The site on this response regulator from Hyphomicrobiales poses a problem of mixed chemistry. Its loops carry a cluster of carboxylates, which are costly to strip of water, while aromatic and aliphatic side chains lie exposed on either side. A binder has to cover the nonpolar surfaces without leaving the charges between them unpaired.

Target sequence: MSSSAASLAGRAILLVEDDYFIVKDLRRQFERDGATVIGPASNVPDALDLVRLSPRIDAAVLDINLQGEMVFPVADALAERGVPFVFATGYDAAVIPPQHGAIRHCSKPVNPSSLAEVLFG

The starting design is a 90-residue helical minibinder: SRQALINLAIYFQSRADKWEYDKGYAQMLIDGAGDEDVAEEAEDFVRHFNENYGDLKGPTKKEFKKAYKFIDKQVNSFKKKLKAVEKLLQ

This is the structural model for those sequences.
Amino acid sequence: MSSSAASLAGRAILLVEDDYFIVKDLRRQFERDGATVIGPASNVPDALDLVRLSPRIDAAVLDINLQGEMVFPVADALAERGVPFVFATGYDAAVIPPQHGAIRHCSKPVNPSSLAEVLFG
Amino acid sequence: SRQALINLAIYFQSRADKWEYDKGYAQMLIDGAGDEDVAEEAEDFVRHFNENYGDLKGPTKKEFKKAYKFIDKQVNSFKKKLKAVEKLLQ
């Protein structure tokens, strides 16, 4: 659409989300746009393993709460590797720790058509 | 602590959002019950629901309405918990 300058095509996107149908729909949409989905991971330990073991992650989409555990250790690990990411949250952005306060976030449900601009624009 | 209450509010909101999404998915299947265009999604929904929550007898409108009622109860339960926590944060 508008983002021939920013797109998901050819990008490896880590998806950290614990809902089956949200994951199924996002994976389908990302892959249709030419991205490769890493994971998805539904919990913090699995997501941390993916961050550690995946040689290339171009960006990540992080649900802030994963089955009662906050995603912030995953955000810390991504930041250490210099990987851009967004938080997907339905709750007030004020709950994001200050060290991640500059990180963009988007409301659920995540809109893949605008996501490339947030992550790569 | 206040941070513990904030984390709990995030958790309840996250669960309510998940169940709200699943409620919309169930409604889509109710609306499209019997259509070949959603047959694969309908079978997948029944399998996933039965693995985790219940015992739907098949991918029919009646069974999707049954799932919808279960899911709606979950949405309302977590919204009530969220309101209770938000009251404590005032």

All structures and binding outcomes described here are computed predictions, not measurements. Each mutant is made from, and compared with, the working design, the best one so far.

## Mutant 1: R15Q, Y21L, Y25A, F45Y

In the starting design, Arg15 forms a salt bridge with target Asp18. Binder Tyr21 and Tyr25 on helix 1 and Phe45 on helix 2 surround target Phe21, and Tyr21 also touches target Ile22 and hydrogen-bonds to target Asp25. When the four mutations are modelled together, the complex is destabilized. No reliable binding geometry emerges. Losing an ion pair and much of the aromatic cover may both matter, but the effects cannot be separated.

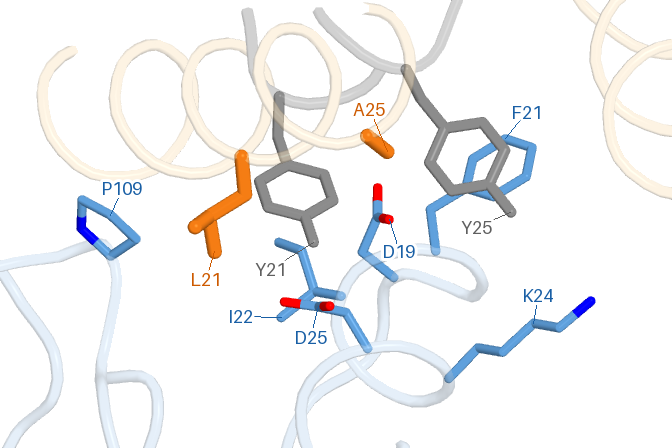
Y21L and Y25A near target Phe21, Ile22 and Asp25, with old side chains in gray, new ones in orange and target residues in blue. Dashes in these pictures mark polar contacts in a single prediction; the text follows the consensus of the predictions, so the two can differ.

## Mutant 2: F45W

Binder Phe45 rests against target Phe21. The F45W mutant is predicted to be a weaker binder, and its placement on the target is uncertain. The larger indole may not fit the space that a phenyl ring occupies.

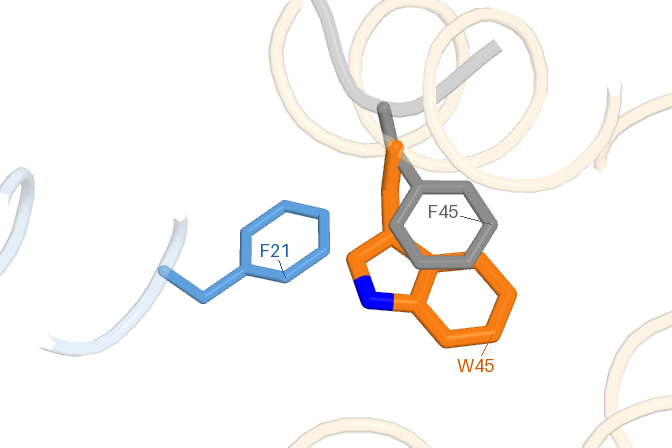
F45W beside target Phe21.

## Mutant 3: A9L, K18Q, Y25L, L82V

Binder Ala9 lies against target Tyr91, which Leu82 on helix 3 only grazes. Binder Lys18 contacts target Asp19, and binder Tyr25 meets target Phe21. The computed result is a loss relative to the working design, again without a dependable pose. Removing a positive charge beside the acidic loops is one plausible cause among the four changes.

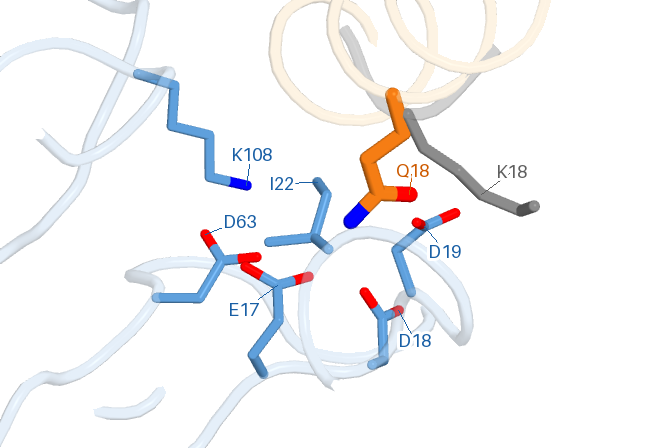
K18Q, overlaid on the working design's pose, near target Glu17, Asp18, Asp19 and Asp63.

## Mutant 4: N7Y

Asn7, a small polar residue on binder helix 1, touches target Met70. With N7Y, predicted binding rises sharply. Tyrosine keeps that contact, and binder Lys18 gains a hydrogen bond to the backbone of target Asn65. An aromatic face probably suits the thioether better than an amide does, and may help seat the whole helix. This mutant becomes the working design.

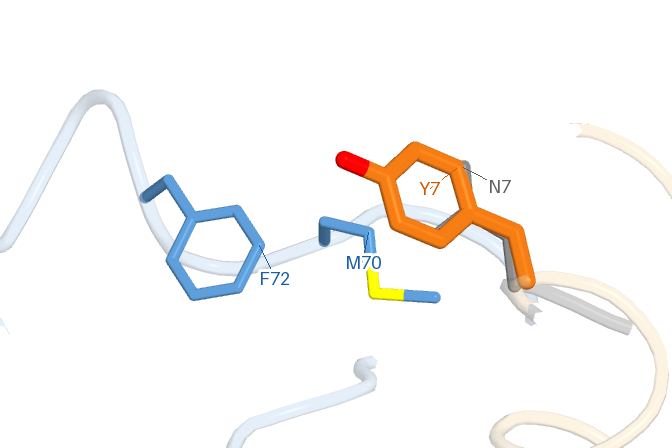
N7Y with target Met70 and Phe72.

## Mutant 5: R15Y, Y25E, E41K, E86I

Binder Arg15 pairs with target Asp18, and binder Glu41 with target Arg28. Binder Tyr25 covers target Phe21, while binder Glu86 skims target Tyr91. Modelling these mutations strongly destabilizes the complex and leaves its arrangement unresolved. The set removes the charges needed for both ion pairs and could bring like charges together, which may explain the loss.

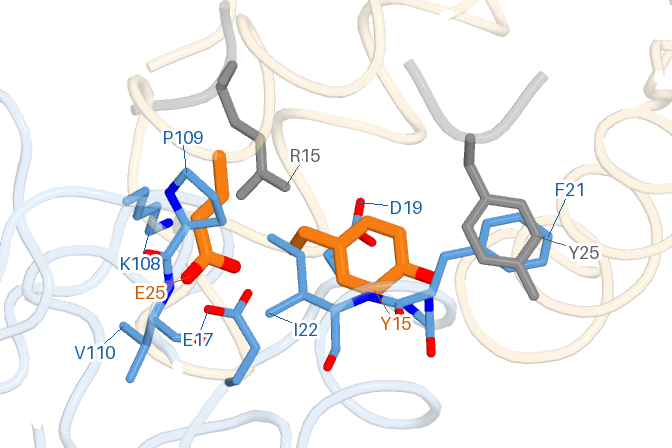
R15Y and Y25E, overlaid on the working design's pose, with target Asp19, Tyr20, Phe21 and Ile22.

## Mutant 6: K18R

Binder Lys18 now forms salt bridges with target Glu17, Asp18 and Asp63, touches Asp19 and Ile22, and bonds to the Asn65 backbone. The K18R mutant appears in the model to bind more weakly. Arginine retains the salt bridges and hydrogen bond, but trades packing on target Ile22 for Asp18 and lies near target Lys108. A compact ammonium group may fit this cluster better than a broad guanidinium.

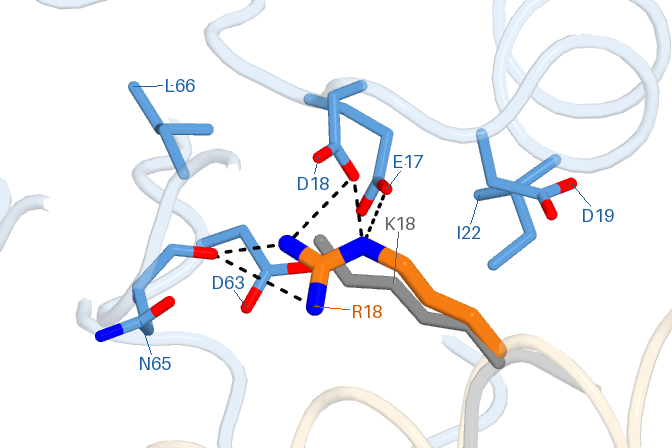
K18R among target Glu17, Asp18, Asp19, Asp63 and Asn65.

## Mutant 7: I10E

Binder Ile10 sits against target Met70, Tyr91 and Val95. For I10E, the prediction is a gain over the working design. Glutamate leaves Met70 but still packs against Tyr91 and Val95, and hydrogen-bonds to target Asn65. Binder Tyr7 also takes over contact with Val95 from binder Ile6. Glutamate's methylenes may preserve enough packing while its tip reaches the polar edge of the patch. The mutation is carried forward.

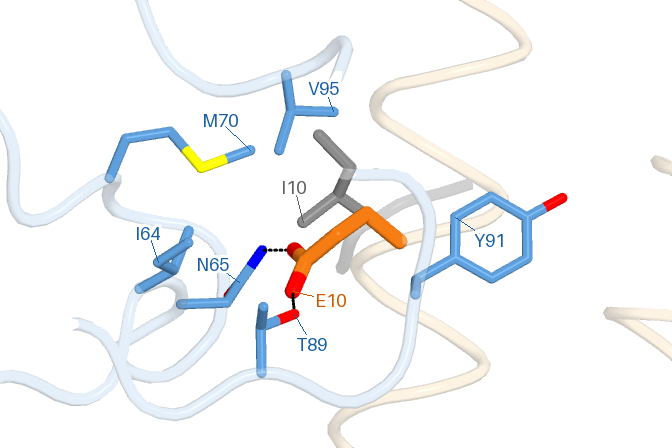
I10E with target Asn65, Met70, Tyr91 and Val95.

## Mutant 8: I6E, Q13N, D22M, Y25R

Binder Ile6 only brushes target Tyr91 and Val95, and Gln13 contacts target Gly90 and Tyr91. Binder Asp22 sits near the like charge of target Asp19, and binder Tyr25 lies on target Phe21 and Asp25. With these mutations, predicted binding goes up.

On the binder, Met22 and Arg25 both pack against target Phe21, and Arg25 pairs with target Asp25, although target Lys24 and Arg28 are close. Asn13 stays on target Tyr91, and Glu6 remains peripheral. Binder Ser14 meets target Asn65, while binder Glu10 shifts toward target Ile64 and Met70, losing its Tyr91 contact and its hydrogen bond, which therefore seems dispensable. Relieving repulsion and adding an ion pair could both help, but no mutation is isolated. All four enter the working design.

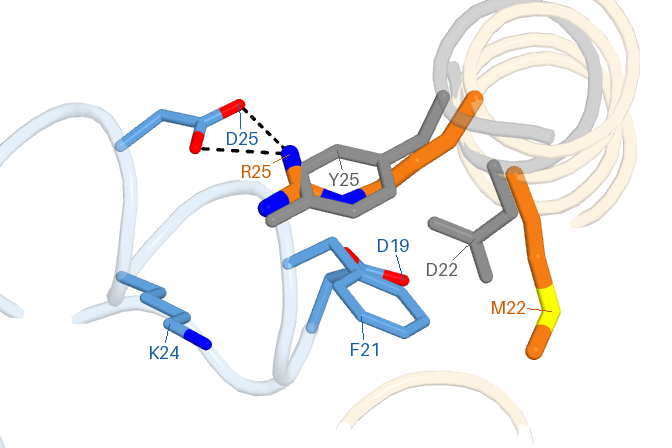
Y25R and D22M with target Asp19, Phe21, Lys24 and Asp25.

## Mutant 9: E6I, E10I, R15E, R25Y

Binder Glu6 is at the rim, and Glu10 lies on target Ile64, Met70 and Val95. Binder Arg15 and Arg25 pair with target Asp18 and Asp25, respectively. When this set is modelled, the complex is less stable. The restored isoleucines both reach target Val95, and binder Tyr25 keeps target Phe21, but both salt bridges disappear and binder Glu15 faces the negative charge of target Asp18. The electrostatic cost probably outweighs contacts gained elsewhere.

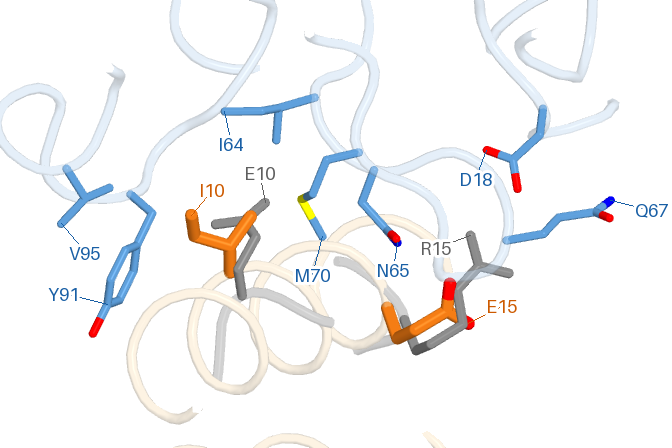
E10I and R15E with target Asp18, Ile64, Gln67, Met70 and Val95.

## Mutant 10: E10R

Binder Glu10 occupies the patch formed by target Ile64, Met70 and Val95. The E10R mutant is predicted to be a much weaker binder. Arginine exchanges Met70 for Tyr91 and finds no salt bridge. Binder Tyr7, Ser14 and Lys18 lose packing against target Val95, Asn65 and Asp18, respectively. Since isoleucine and glutamate are both accommodated here, the long cationic side chain may be disturbing the seating of helix 1.

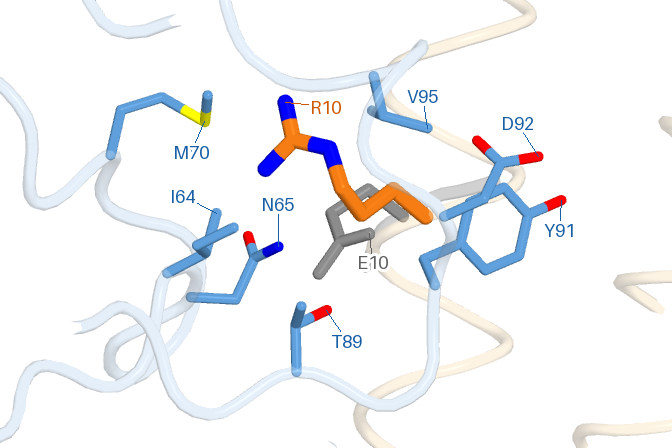
E10R with target Ile64, Met70, Tyr91 and Val95.

## Mutant 11: R15F

Binder Arg15 pairs with target Asp18 and lies along target Gln67. The computed outcome for R15F is a large loss, with no trustworthy pose. A phenyl ring offers neither charge nor hydrogen bonds to these polar neighbours. This single mutation suggests that replacing Arg15 also contributed to the earlier losses that involved it.

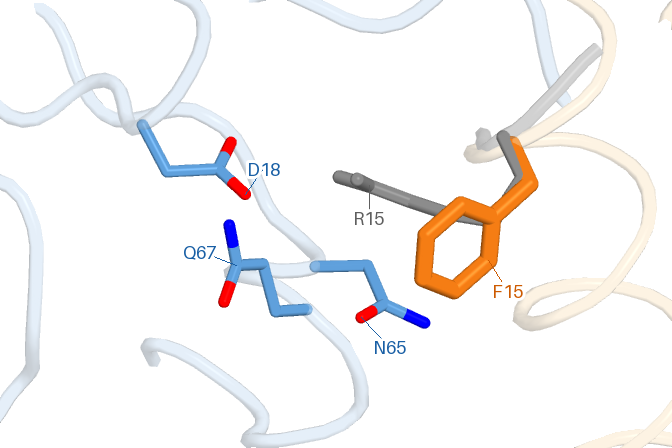
R15F with target Asp18, Asn65 and Gln67.

## Mutant 12: E6D

Binder Glu6 makes only glancing contact with target Ala94 and Val95. With E6D, predicted binding stays about the same. Aspartate lies near the like charge of target Asp92 at no evident cost, perhaps because water screens this edge of the interface. The working design keeps Glu6.

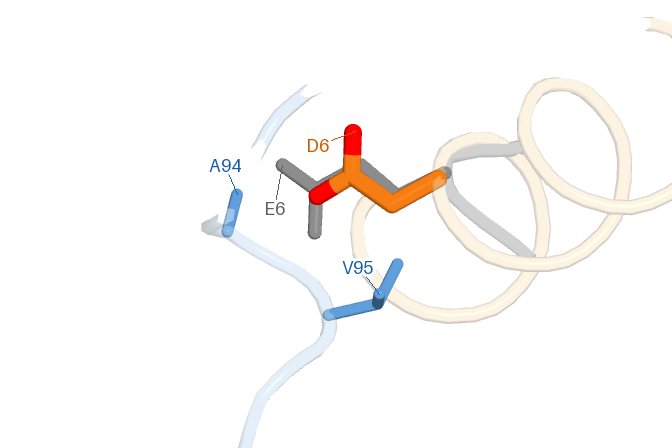
E6D near target Ala94 and Val95.

## Mutant 13: K18R

This mutation returns in the current background, where binder Lys18 still engages target Glu17, Asp18 and Asp63 and is itself close to target Lys108. In the model, K18R destabilizes the complex. Arginine makes the same contacts as lysine, so these do not explain the loss. The repeated result points to a preference for lysine's shape or concentrated charge.

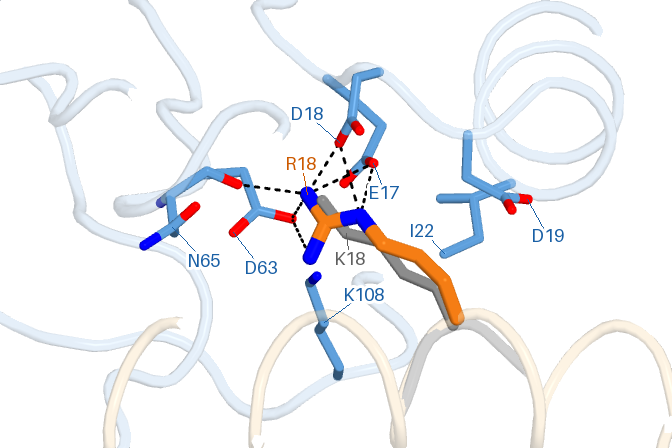
K18R with target Glu17, Asp18, Asp63, Asn65 and Lys108.

## Mutant 14: Y21A

Binder Tyr21 spans target Phe21, Ile22 and Asp25 and hydrogen-bonds to the last of these. The Y21A mutant is expected to bind far more weakly. Alanine scarcely reaches target Ile22. Tyrosine probably suits this spot because it supplies both a ring for packing and a hydroxyl for the carboxylate, though their shares are unknown.

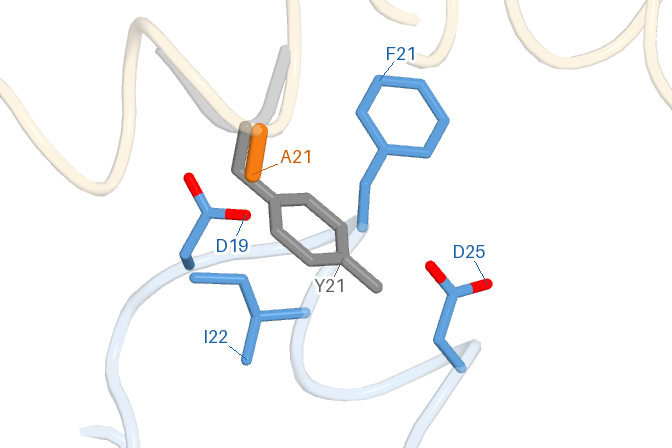
Y21A with target Phe21, Ile22 and Asp25.

## Mutant 15: K18Y, F45W, R47N, H48W

Binder Lys18 sits in the acidic cluster. On helix 2, Phe45 touches target Phe21, His48 touches target Tyr20 and Phe21, and Arg47 has no lasting partner. The prediction is a large loss against the working design, and the binder finds no well-defined position. Lost charge pairing and crowding by the tryptophans are both plausible, and F45W was already unfavorable alone.

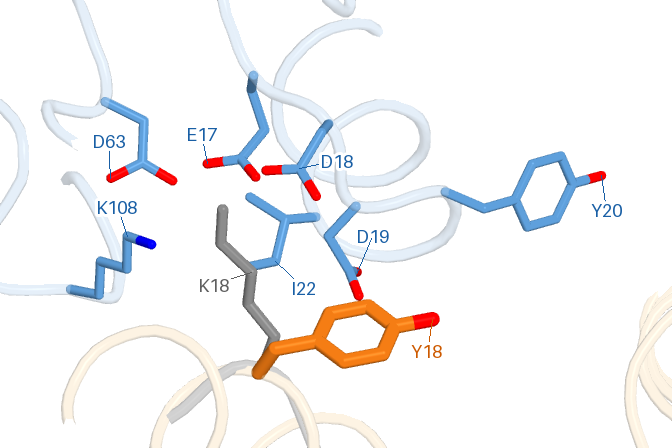
K18Y, overlaid on the working design's pose, with target Glu17, Asp18, Asp19 and Asp63.

## Mutant 16: Y7L, R25Y, E41N, H48L

Binder Tyr7 covers target Met70 and Val95, and His48 contacts target Tyr20 and Phe21. Binder Arg25 and Glu41 pair with target Asp25 and Arg28, respectively. With these mutations, predicted binding falls steeply. Binder Leu7 hardly reaches its partners, Leu48 keeps only target Phe21, and both salt bridges are gone. Binder Tyr11 also loses target Asn65 and Gln67. The damage is probably spread across the interface.

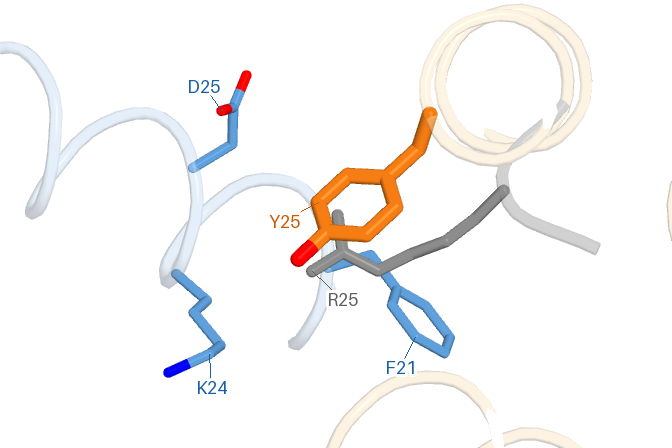
R25Y with target Phe21, Lys24 and Asp25.

## What the target wants

The best design overall is mutant 8, which carries I6E, N7Y, I10E, Q13N, D22M and Y25R. It has a confidently modelled interface and is predicted to bind far better than the starting design.

Final sequence: SRQALEYLAEYFNSRADKWEYMKGRAQMLIDGAGDEDVAEEAEDFVRHFNENYGDLKGPTKKEFKKAYKFIDKQVNSFKKKLKAVEKLLQ

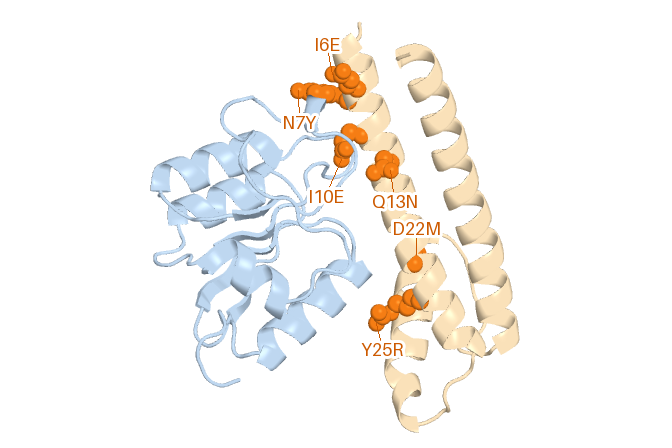
The whole final complex, with the target in pale blue, the binder in pale orange and side chains that differ from the start as orange spheres.

The predictions favor a helix with positive charge in the middle and aromatic residues on both sides. At the centre, they prefer binder Lys18 for target Glu17, Asp18 and Asp63, and binder Arg15 for target Asp18. On one side, they favor tyrosine at binder position 7 over target Met70 and Val95, with glutamate beside it at position 10. On the other, binder Tyr21 matters greatly, and Phe45 is preferred to tryptophan against target Phe21.

The best model also packs binder Met22 and His48 around that ring and pairs binder Arg25, Glu41 and Asp44 with target Asp25, Arg28 and Lys24, though none of these was tested alone. Binder position 6 accepts either acidic residue. The predictions argue against arginine at binder positions 10 and 18, loss of the positive charge at 15, truncation at 21 and added bulk at 45.